# A nanobody against a HicB-like antitoxin domain

The starting design is a 114-residue nanobody that sits across strands and a helix of its target, a HicB-like antitoxin domain-containing protein from Gammaproteobacteria. All structures and binding effects here are computed estimates, which only experiments could confirm.

Target sequence: MRYPVALHTDDGKSFGVTVPDIPGCFSAGESEDEALDNAREAILGHLELLAEAGEEIPSALPISDHRHNPDLEGAIWGFVEVDVAPFLGKAEKINITVPSLVLRRIDRYVQSHPEEARSRSAFLTEAALERMHKSHPGDLGL

Starting nanobody: QVQLVESGGGLVQVGGSLRLSCVVSGSKFSEALVGWYRQAPGKRREMVADIYSLGYTKYAGSVKGRFTISRDNAKKTSYLQMNNVKPEDTGVYYCRLVPPRIYWGQGTQVTVSS

Predicted starting complex, target first:
Amino acid sequence: MRYPVALHTDDGKSFGVTVPDIPGCFSAGESEDEALDNAREAILGHLELLAEAGEEIPSALPISDHRHNPDLEGAIWGFVEVDVAPFLGKAEKINITVPSLVLRRIDRYVQSHPEEARSRSAFLTEAALERMHKSHPGDLGL
Amino acid sequence: QVQLVESGGGLVQVGGSLRLSCVVSGSKFSEALVGWYRQAPGKRREMVADIYSLGYTKYAGSVKGRFTISRDNAKKTSYLQMNNVKPEDTGVYYCRLVPPRIYWGQGTQVTVSS
Repeated sequence: MRYPVALHTDDGKSFGVTVPDIPGCFSAGESEDEALDNAREAILGHLELLAEAGEEIPSALPISDHRHNPDLEGAIWGFVEVDVAPFLGKAEKINITVPSLVLRRIDRYVQSHPEEARSRSAFLTEAALERMHKSHPGDLGL
Repeated sequence: QVQLVESGGGLVQVGGSLRLSCVVSGSKFSEALVGWYRQAPGKRREMVADIYSLGYTKYAGSVKGRFTISRDNAKKTSYLQMNNVKPEDTGVYYCRLVPPRIYWGQGTQVTVSS
């Protein structure tokens, strides 16, 4: 998942980082690269605590959704990519029924696009998360 | 205006303990990243400890297991408990706050004597 991050600096030497989609998630560094590396660690630490509490991990919203926040005015925008799979819980084996032609299409896609999906299970997990995110704006789609 | 005031520095014997405090005003302390940094004479300022809003902590390898960072959101105060201090812990200790800009305190001197 790719989280937008907002960098601020008053002196060009020290940088504060805000992760707008993860409340209370800040980092800092003595360069842009250090601040972003520290932001990655801060995101992973926050996601681990949320997962341990049984909380849903925050979705990454576009930078345009954060433009209206006056606290982020003057930010240098970047992105931090993290693997969120460890924070979704332990893998469970389930039995499901899928139409055979659809399953064959999934398997052909996975075989021809290994960079997007490593397995049938990974493809289905990502597709389900994507569909739920699209259908669940702001948690009100309970 | 964000202001940071450190206190609790002073002279401490090798192997002793000291507790530093940082009182913050003018910010949303409960949401902030709070850190402690130190600078020995003639050296670069270095990270000692960070505490995140959710309570996650990070320590420099040289202080891990001896120092503990904590926060009291009701008092807008961060603490650095320094146990089993060593001569290399001597320096000026600075409190740092990130909301989203970086703020520094004036520092408090810690001197470890033999």

Numbering runs sequentially along each chain and follows no antibody scheme. The binder's CDR2 loop faces the helix: Tyr52 lies against target Ala42 and His46, Leu54 against His46 and Leu49, and Tyr56 and Lys58 make polar contacts with Glu41. On the strands, Leu33 of CDR1 and Val98 of CDR3 meet target Phe26. Further along CDR3, Pro100 touches target His8, Arg101 forms a salt bridge with Asp10, and Ile102 covers Ser14, Phe15 and Gly16.

Each variant is made from, and compared with, the best design so far, called the reference.

## CDR2 and the target helix

Is the edit Leu54 to Arg predicted to be tolerated without loss of affinity? Yes, the predicted affinity is about the same, and the starting design remains the reference. The arginine keeps contact with target His46 but gives up Leu49, while binder Tyr56 gains target Gly45 and Pro100 gains Phe26. Arginine's long hydrocarbon stem can probably do part of a leucine's job.

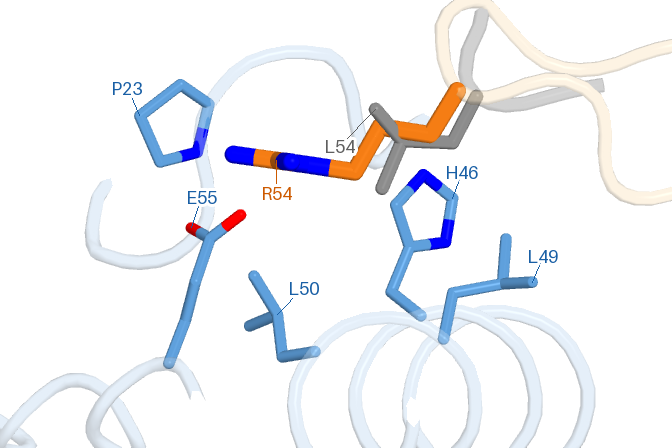
Leu54 to Arg near target His46, Leu49 and Leu50, with the old side chain in gray, the new one in orange and target residues in blue. Dashes in these pictures mark polar contacts in a single prediction; the text goes by what most predictions agree on, which may be fewer bonds.

Would you expect Tyr52 to Val to loosen the binder's hold? Yes, the modelled hold loosens. The tyrosine ring reaches target Ala42 and His46, whereas valine finds no lasting contact. A new salt bridge between binder Arg96 and target Glu30 does not make up the difference. Valine is hydrophobic but seems too short, and nothing replaces the ring on the helix.

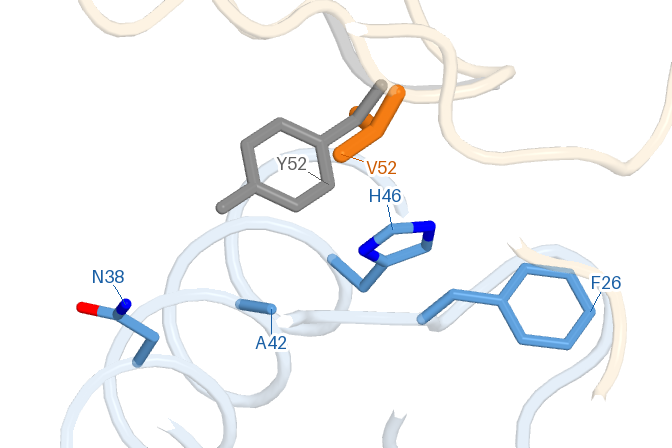
Tyr52 to Val, with target Phe26, Asn38, Ala42 and His46.

Is the Tyr56 to Thr variant predicted to bind more strongly than the reference? No, the two come out equivalent. Threonine loses the hydrogen bond to target Glu41 and makes no consistent contact of its own. Other contacts rearrange, with binder Tyr52 trading target His46 for Ser27, and Pro100 gaining Asp71. The lost bond apparently adds little, as is common where water can serve as a partner instead.

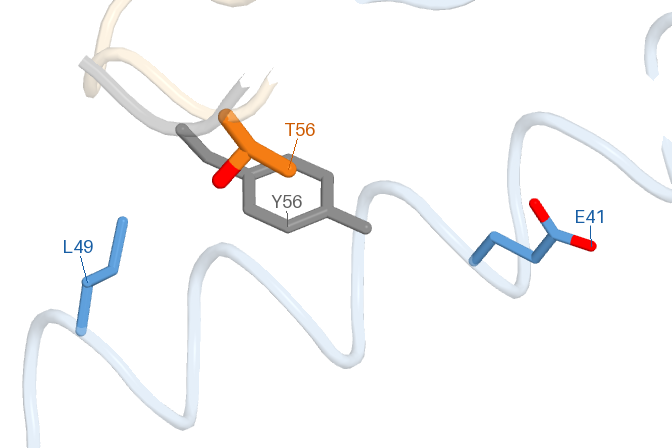
Tyr56 to Thr, with target Glu41 and Leu49.

Are Tyr52 to Asp and Lys58 to Asn tolerated together in the prediction? No, the computed affinity falls sharply. The variant has no reliably placed complex, so its contacts cannot be read. The edits remove both the ring on target Ala42 and His46 and the charge that pairs with Glu41, and they put an acid near that acidic residue. Any of these could contribute.

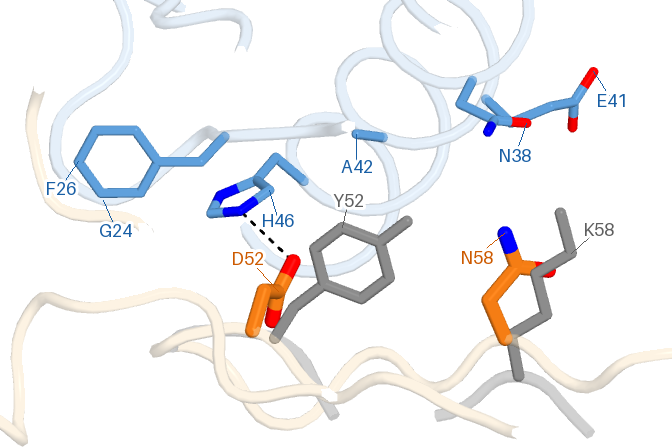
Tyr52 to Asp and Lys58 to Asn, with target Asn38, Glu41, Ala42 and His46.

## CDR3 and the target strands

Would you expect Pro100 to Gly to weaken the hold on the target? No, it is predicted to tighten it, and this variant becomes the reference. Proline rests on target His8, while glycine only grazes Gly16, Val17, Thr18 and Phe26. The new contacts arise elsewhere: binder Arg101 takes over His8, and Ser53 hydrogen-bonds to target His46. Replacing a rigid proline with flexible glycine may let the loop settle more comfortably against the strands.

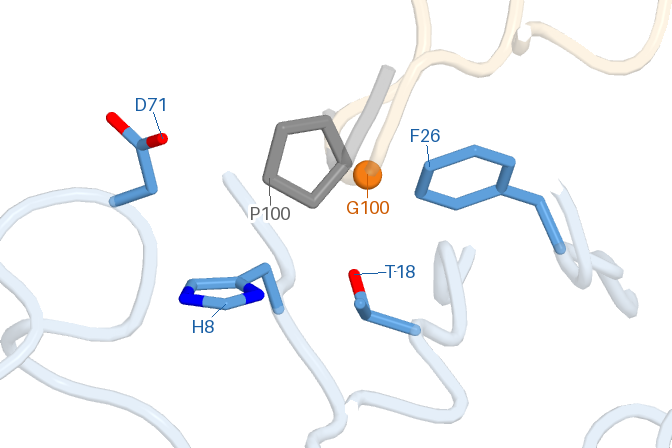
Pro100 to Gly, with target His8, Thr18, Phe26 and Asp71.

Does Pro99 to Tyr make a stronger predicted binder than the reference? Yes, it does, and the edit is carried forward alongside Gly100. This CDR3 proline hardly reaches target Phe26, but tyrosine lies against it. Aromatic rings offer each other broad, flat surfaces, which plausibly explains the gain.

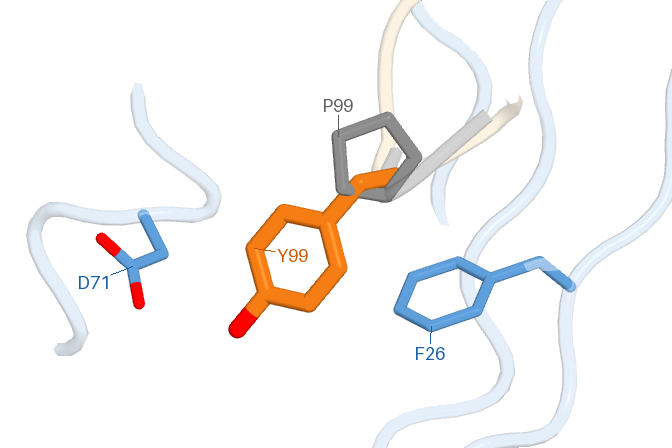
Pro99 to Tyr, with target Phe26 and Asp71.

## Around target His8, Phe26 and His46

Can Tyr52 to Arg be made without losing predicted affinity? Yes, it is tolerated with little change, and the reference keeps its tyrosine. Arginine loses target His46, but still rests on Ala42 and adds a hydrogen bond to the backbone of Phe26. Binder Glu31 also picks up target Gly24. Set beside valine, this suggests that reaching the target matters more than being aromatic.

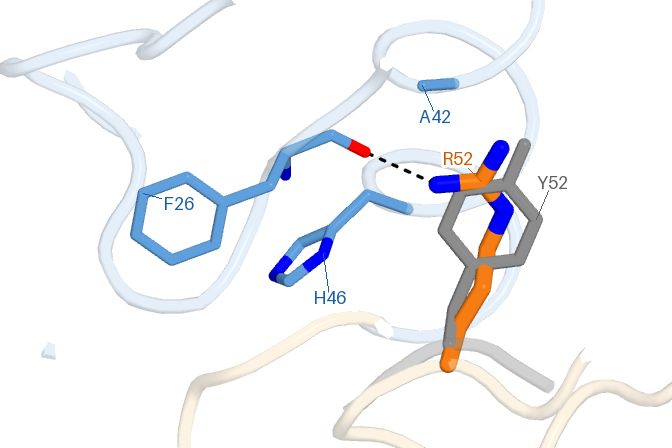
Tyr52 to Arg, with target Phe26, Ala42 and His46.

Would you expect Arg101 to Phe to loosen the binder's grip? No, the modelled grip is essentially unchanged, and Arg101 stays. The salt bridge to target Asp10 disappears, but the ring spreads over His8, Thr9 and Asp10. Binder Lys28 and Tyr99 gain polar contacts with target Asp71, while Ser53 loses Gly24 and Val98 loses Ala28. These exchanges seem to balance, so the salt bridge appears replaceable.

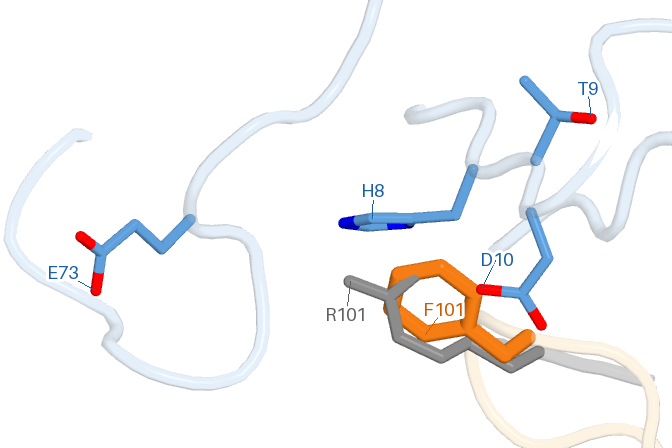
Arg101 to Phe, with target His8, Thr9, Asp10 and Glu73.

Is the Leu54 to Trp variant computed to be a stronger binder than the reference? No, it is about equal and is not kept. Leucine here touches target His46, Leu49 and Leu50. Tryptophan keeps the first two and exchanges Leu50 for Ala42 and Gly45, but binder Tyr52 loses Ala42. The larger ring may mostly take over surface that a neighbour already covers.

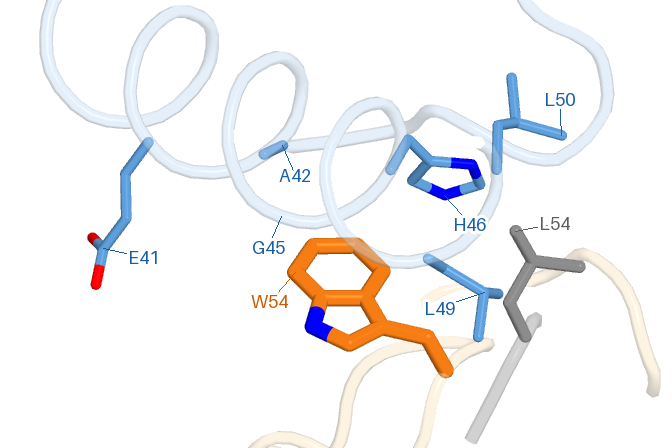
Leu54 to Trp, with target Ala42, Gly45, His46, Leu49 and Leu50.

Is Tyr52 to Ser tolerated without a predicted cost? No, the modelled affinity drops. Serine retains a hydroxyl group but cannot span the distance to target Ala42 and His46, and it makes no stable contact. As with valine, the likely problem is shortening this side chain with nothing else to fill its place.

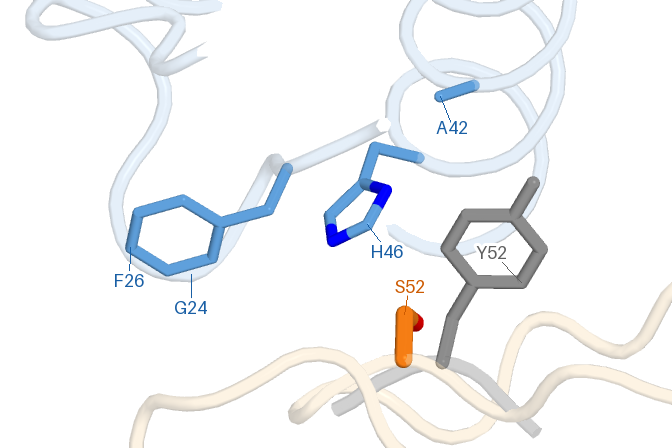
Tyr52 to Ser, with target Gly24, Phe26, Ala42 and His46.

Would you expect Tyr99 to His to loosen the hold? No, the predicted hold stays about the same, and Tyr99 remains in the reference. Histidine lies against target Phe26 just as tyrosine does. A smaller, more polar ring seems sufficient, which points to ring packing as the useful feature here.

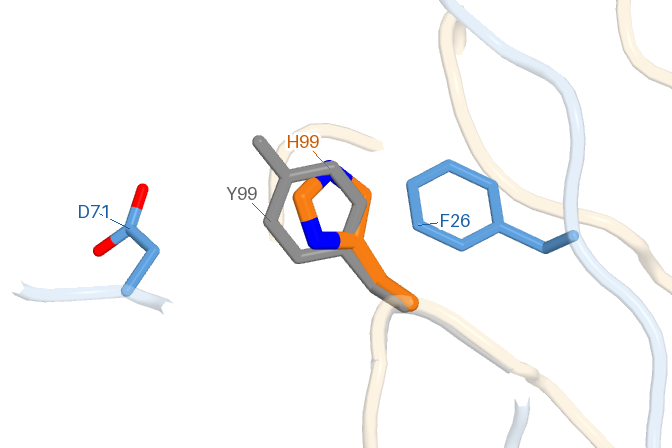
Tyr99 to His, with target Phe26 and Asp71.

Is the variant with Val98 to Leu and Arg101 to Gly predicted to bind more strongly than the reference? No, it comes out weaker. Leucine keeps target Phe26 and swaps Ala28 for Gly16. Glycine gives up His8 and the Asp10 salt bridge, making a backbone hydrogen bond to target Asp71 instead.

The whole binder also shifts. Its Tyr52 loses target Ala42, its Leu54 loses Leu49 and Leu50, and its Arg44 comes close to the similarly charged target Lys13. Either edit could drive this movement, since neither is tested alone.

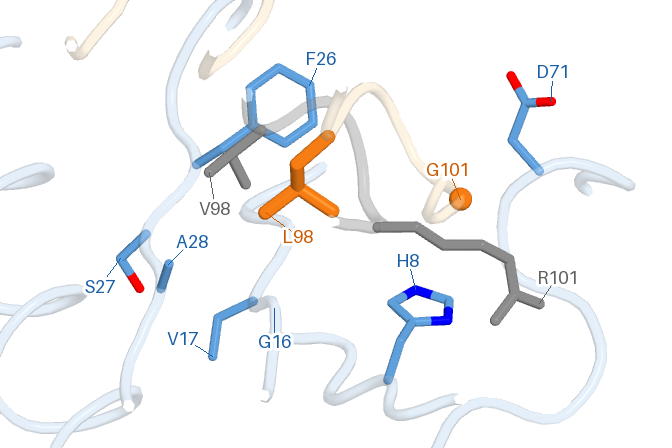
Val98 to Leu and Arg101 to Gly, with target His8, Gly16, Phe26, Ala28 and Asp71.

Does the predicted affinity tolerate Ser53 to Tyr together with Ile102 to Thr? No, the predicted loss is large. In CDR2, tyrosine leans on target Pro23 and Gly24 but lacks serine's hydrogen bonds to the Gly24 backbone and His46. In CDR3, isoleucine covers target Ser14, Phe15, Gly16 and Ala28, whereas the smaller, more polar threonine only skims that area. Both sides of the interface lose something, so the cost cannot be assigned to one edit.

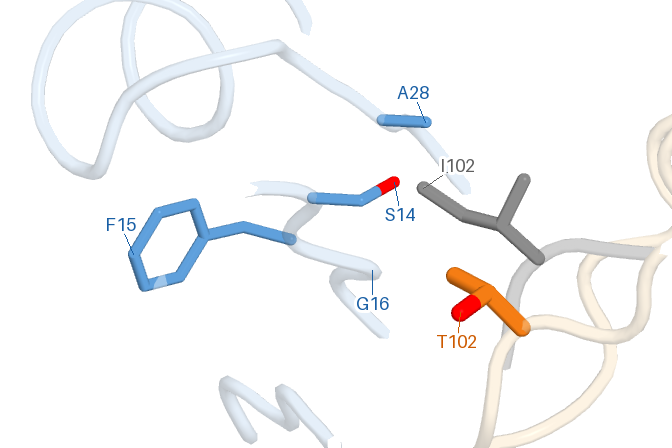
Ile102 to Thr, with target Ser14, Phe15, Gly16 and Ala28.

Would you expect Tyr52 to Ala combined with Tyr56 to Trp to loosen the hold? No, the computed hold tightens, and the variant becomes the reference. Alanine only brushes target Gly24 and His46. However, position 56, whose tyrosine scarcely meets the target by this stage, now lays a tryptophan across Glu41, Ala42, Gly45 and His46. Binder Lys28 and Tyr99 also engage target Asp71, while Ser53 loses Gly24 and Leu33 loses Ser27.

Tryptophan thus covers the patch that Tyr52 vacates, where the small target residues Ala42 and Gly45 leave a shallow surface suited to a broad ring. This could explain why a short residue at 52 is acceptable here although valine and serine alone are costly. Alanine may even make room for the ring, but the result belongs to the pair.

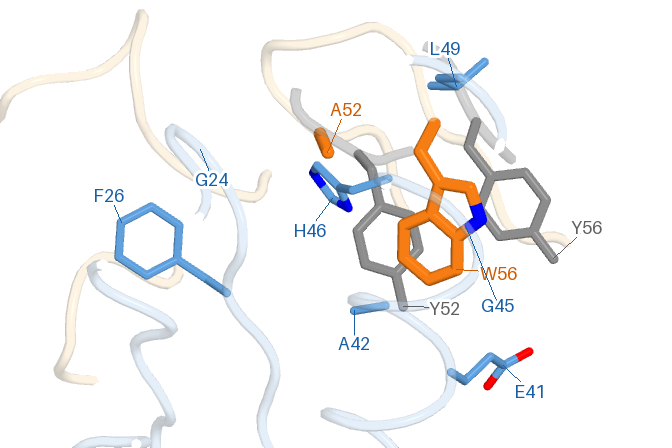
Tyr52 to Ala and Tyr56 to Trp, with target Glu41, Ala42, Gly45 and His46.

## CDR1 and the strand surface

Do Lys28 to Arg and Ile102 to Phe give a stronger predicted binder than the reference? No, they give a weaker one. In CDR1, arginine preserves lysine's salt bridge to target Asp71. Phenylalanine keeps target Ser14, Phe15 and Gly16 but loses Ala28. A flat ring may fit there less well than branched isoleucine, although so small a change in contacts does not settle which edit is responsible.

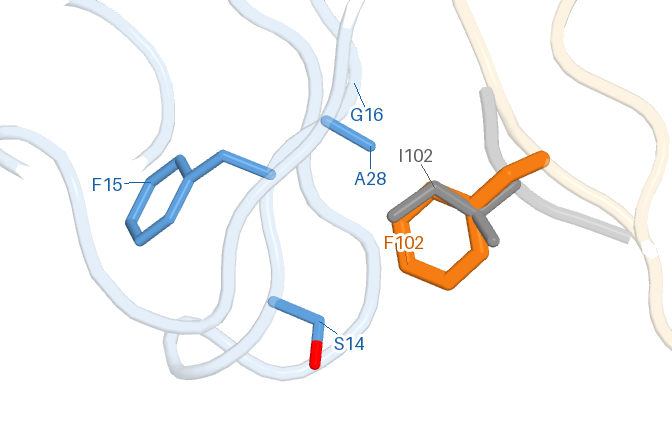
Ile102 to Phe, with target Ser14, Phe15, Gly16 and Ala28.

Is Leu33 to Arg tolerated without loss of modelled affinity? No, the modelled affinity falls steeply. Arginine still touches target Phe26 and even adds a hydrogen bond to its backbone, while binder Ser53 regains target Gly24 and Leu54 regains Leu49. Yet Trp56 loses target Gly45 and His46, and Lys28 loses its salt bridge to Asp71. A long, charged side chain in this hydrophobic spot is probably costly to bury and may disturb the surrounding fit.

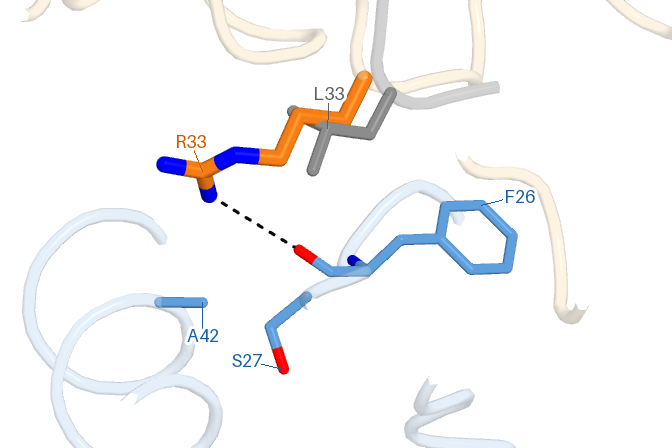
Leu33 to Arg, with target Phe26, Ser27 and Ala42.

## What this target wants from a binder

The best design carries Tyr52 to Ala, Tyr56 to Trp, Pro99 to Tyr and Pro100 to Gly. It is predicted to bind far better than the starting design, with a confidently modelled interface.

Final nanobody: QVQLVESGGGLVQVGGSLRLSCVVSGSKFSEALVGWYRQAPGKRREMVADIASLGWTKYAGSVKGRFTISRDNAKKTSYLQMNNVKPEDTGVYYCRLVYGRIYWGQGTQVTVSS

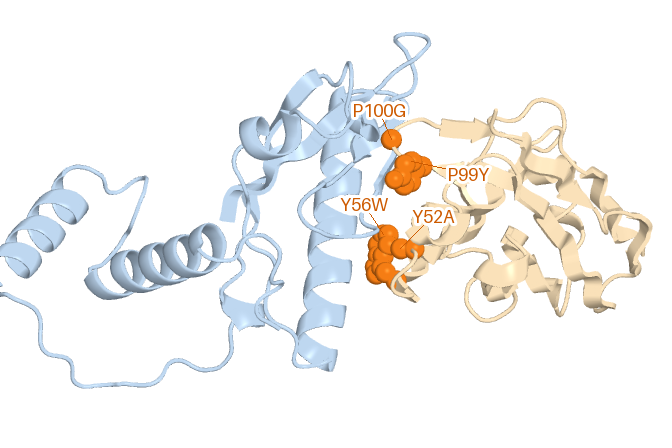
The whole final complex, with the target in pale blue, the binder in pale orange and the side chains that differ from the start as orange spheres.

On the helix, the predictions favor a large side chain reaching the patch around target Ala42 and His46. Tyrosine or arginine at binder position 52 can serve, but the best arrangement is Trp56 paired with Ala52. Position 54 accepts leucine, arginine or tryptophan, and Lys58 supplies a charge partner for target Glu41.

On the strands, they favor surrounding target Phe26 with binder Leu33, Val98 and a ring at 99, either tyrosine or histidine, followed by a flexible glycine at 100. Position 101 accepts arginine or phenylalanine against target His8 and Asp10. Ile102 is worth keeping over target Ser14 to Gly16 and Ala28, though its replacements are tested only in pairs. Binder Lys28 and Tyr99 add polar contacts with target Asp71.

The predictions argue against shortening position 52 without covering the helix another way, and against putting arginine at 33. They also disfavor the paired changes tried at 52 and 58, 98 and 101, 53 and 102, and 28 and 102. Overall, well-fitted packing on the helix and around Phe26 appears to count for more than any single hydrogen bond.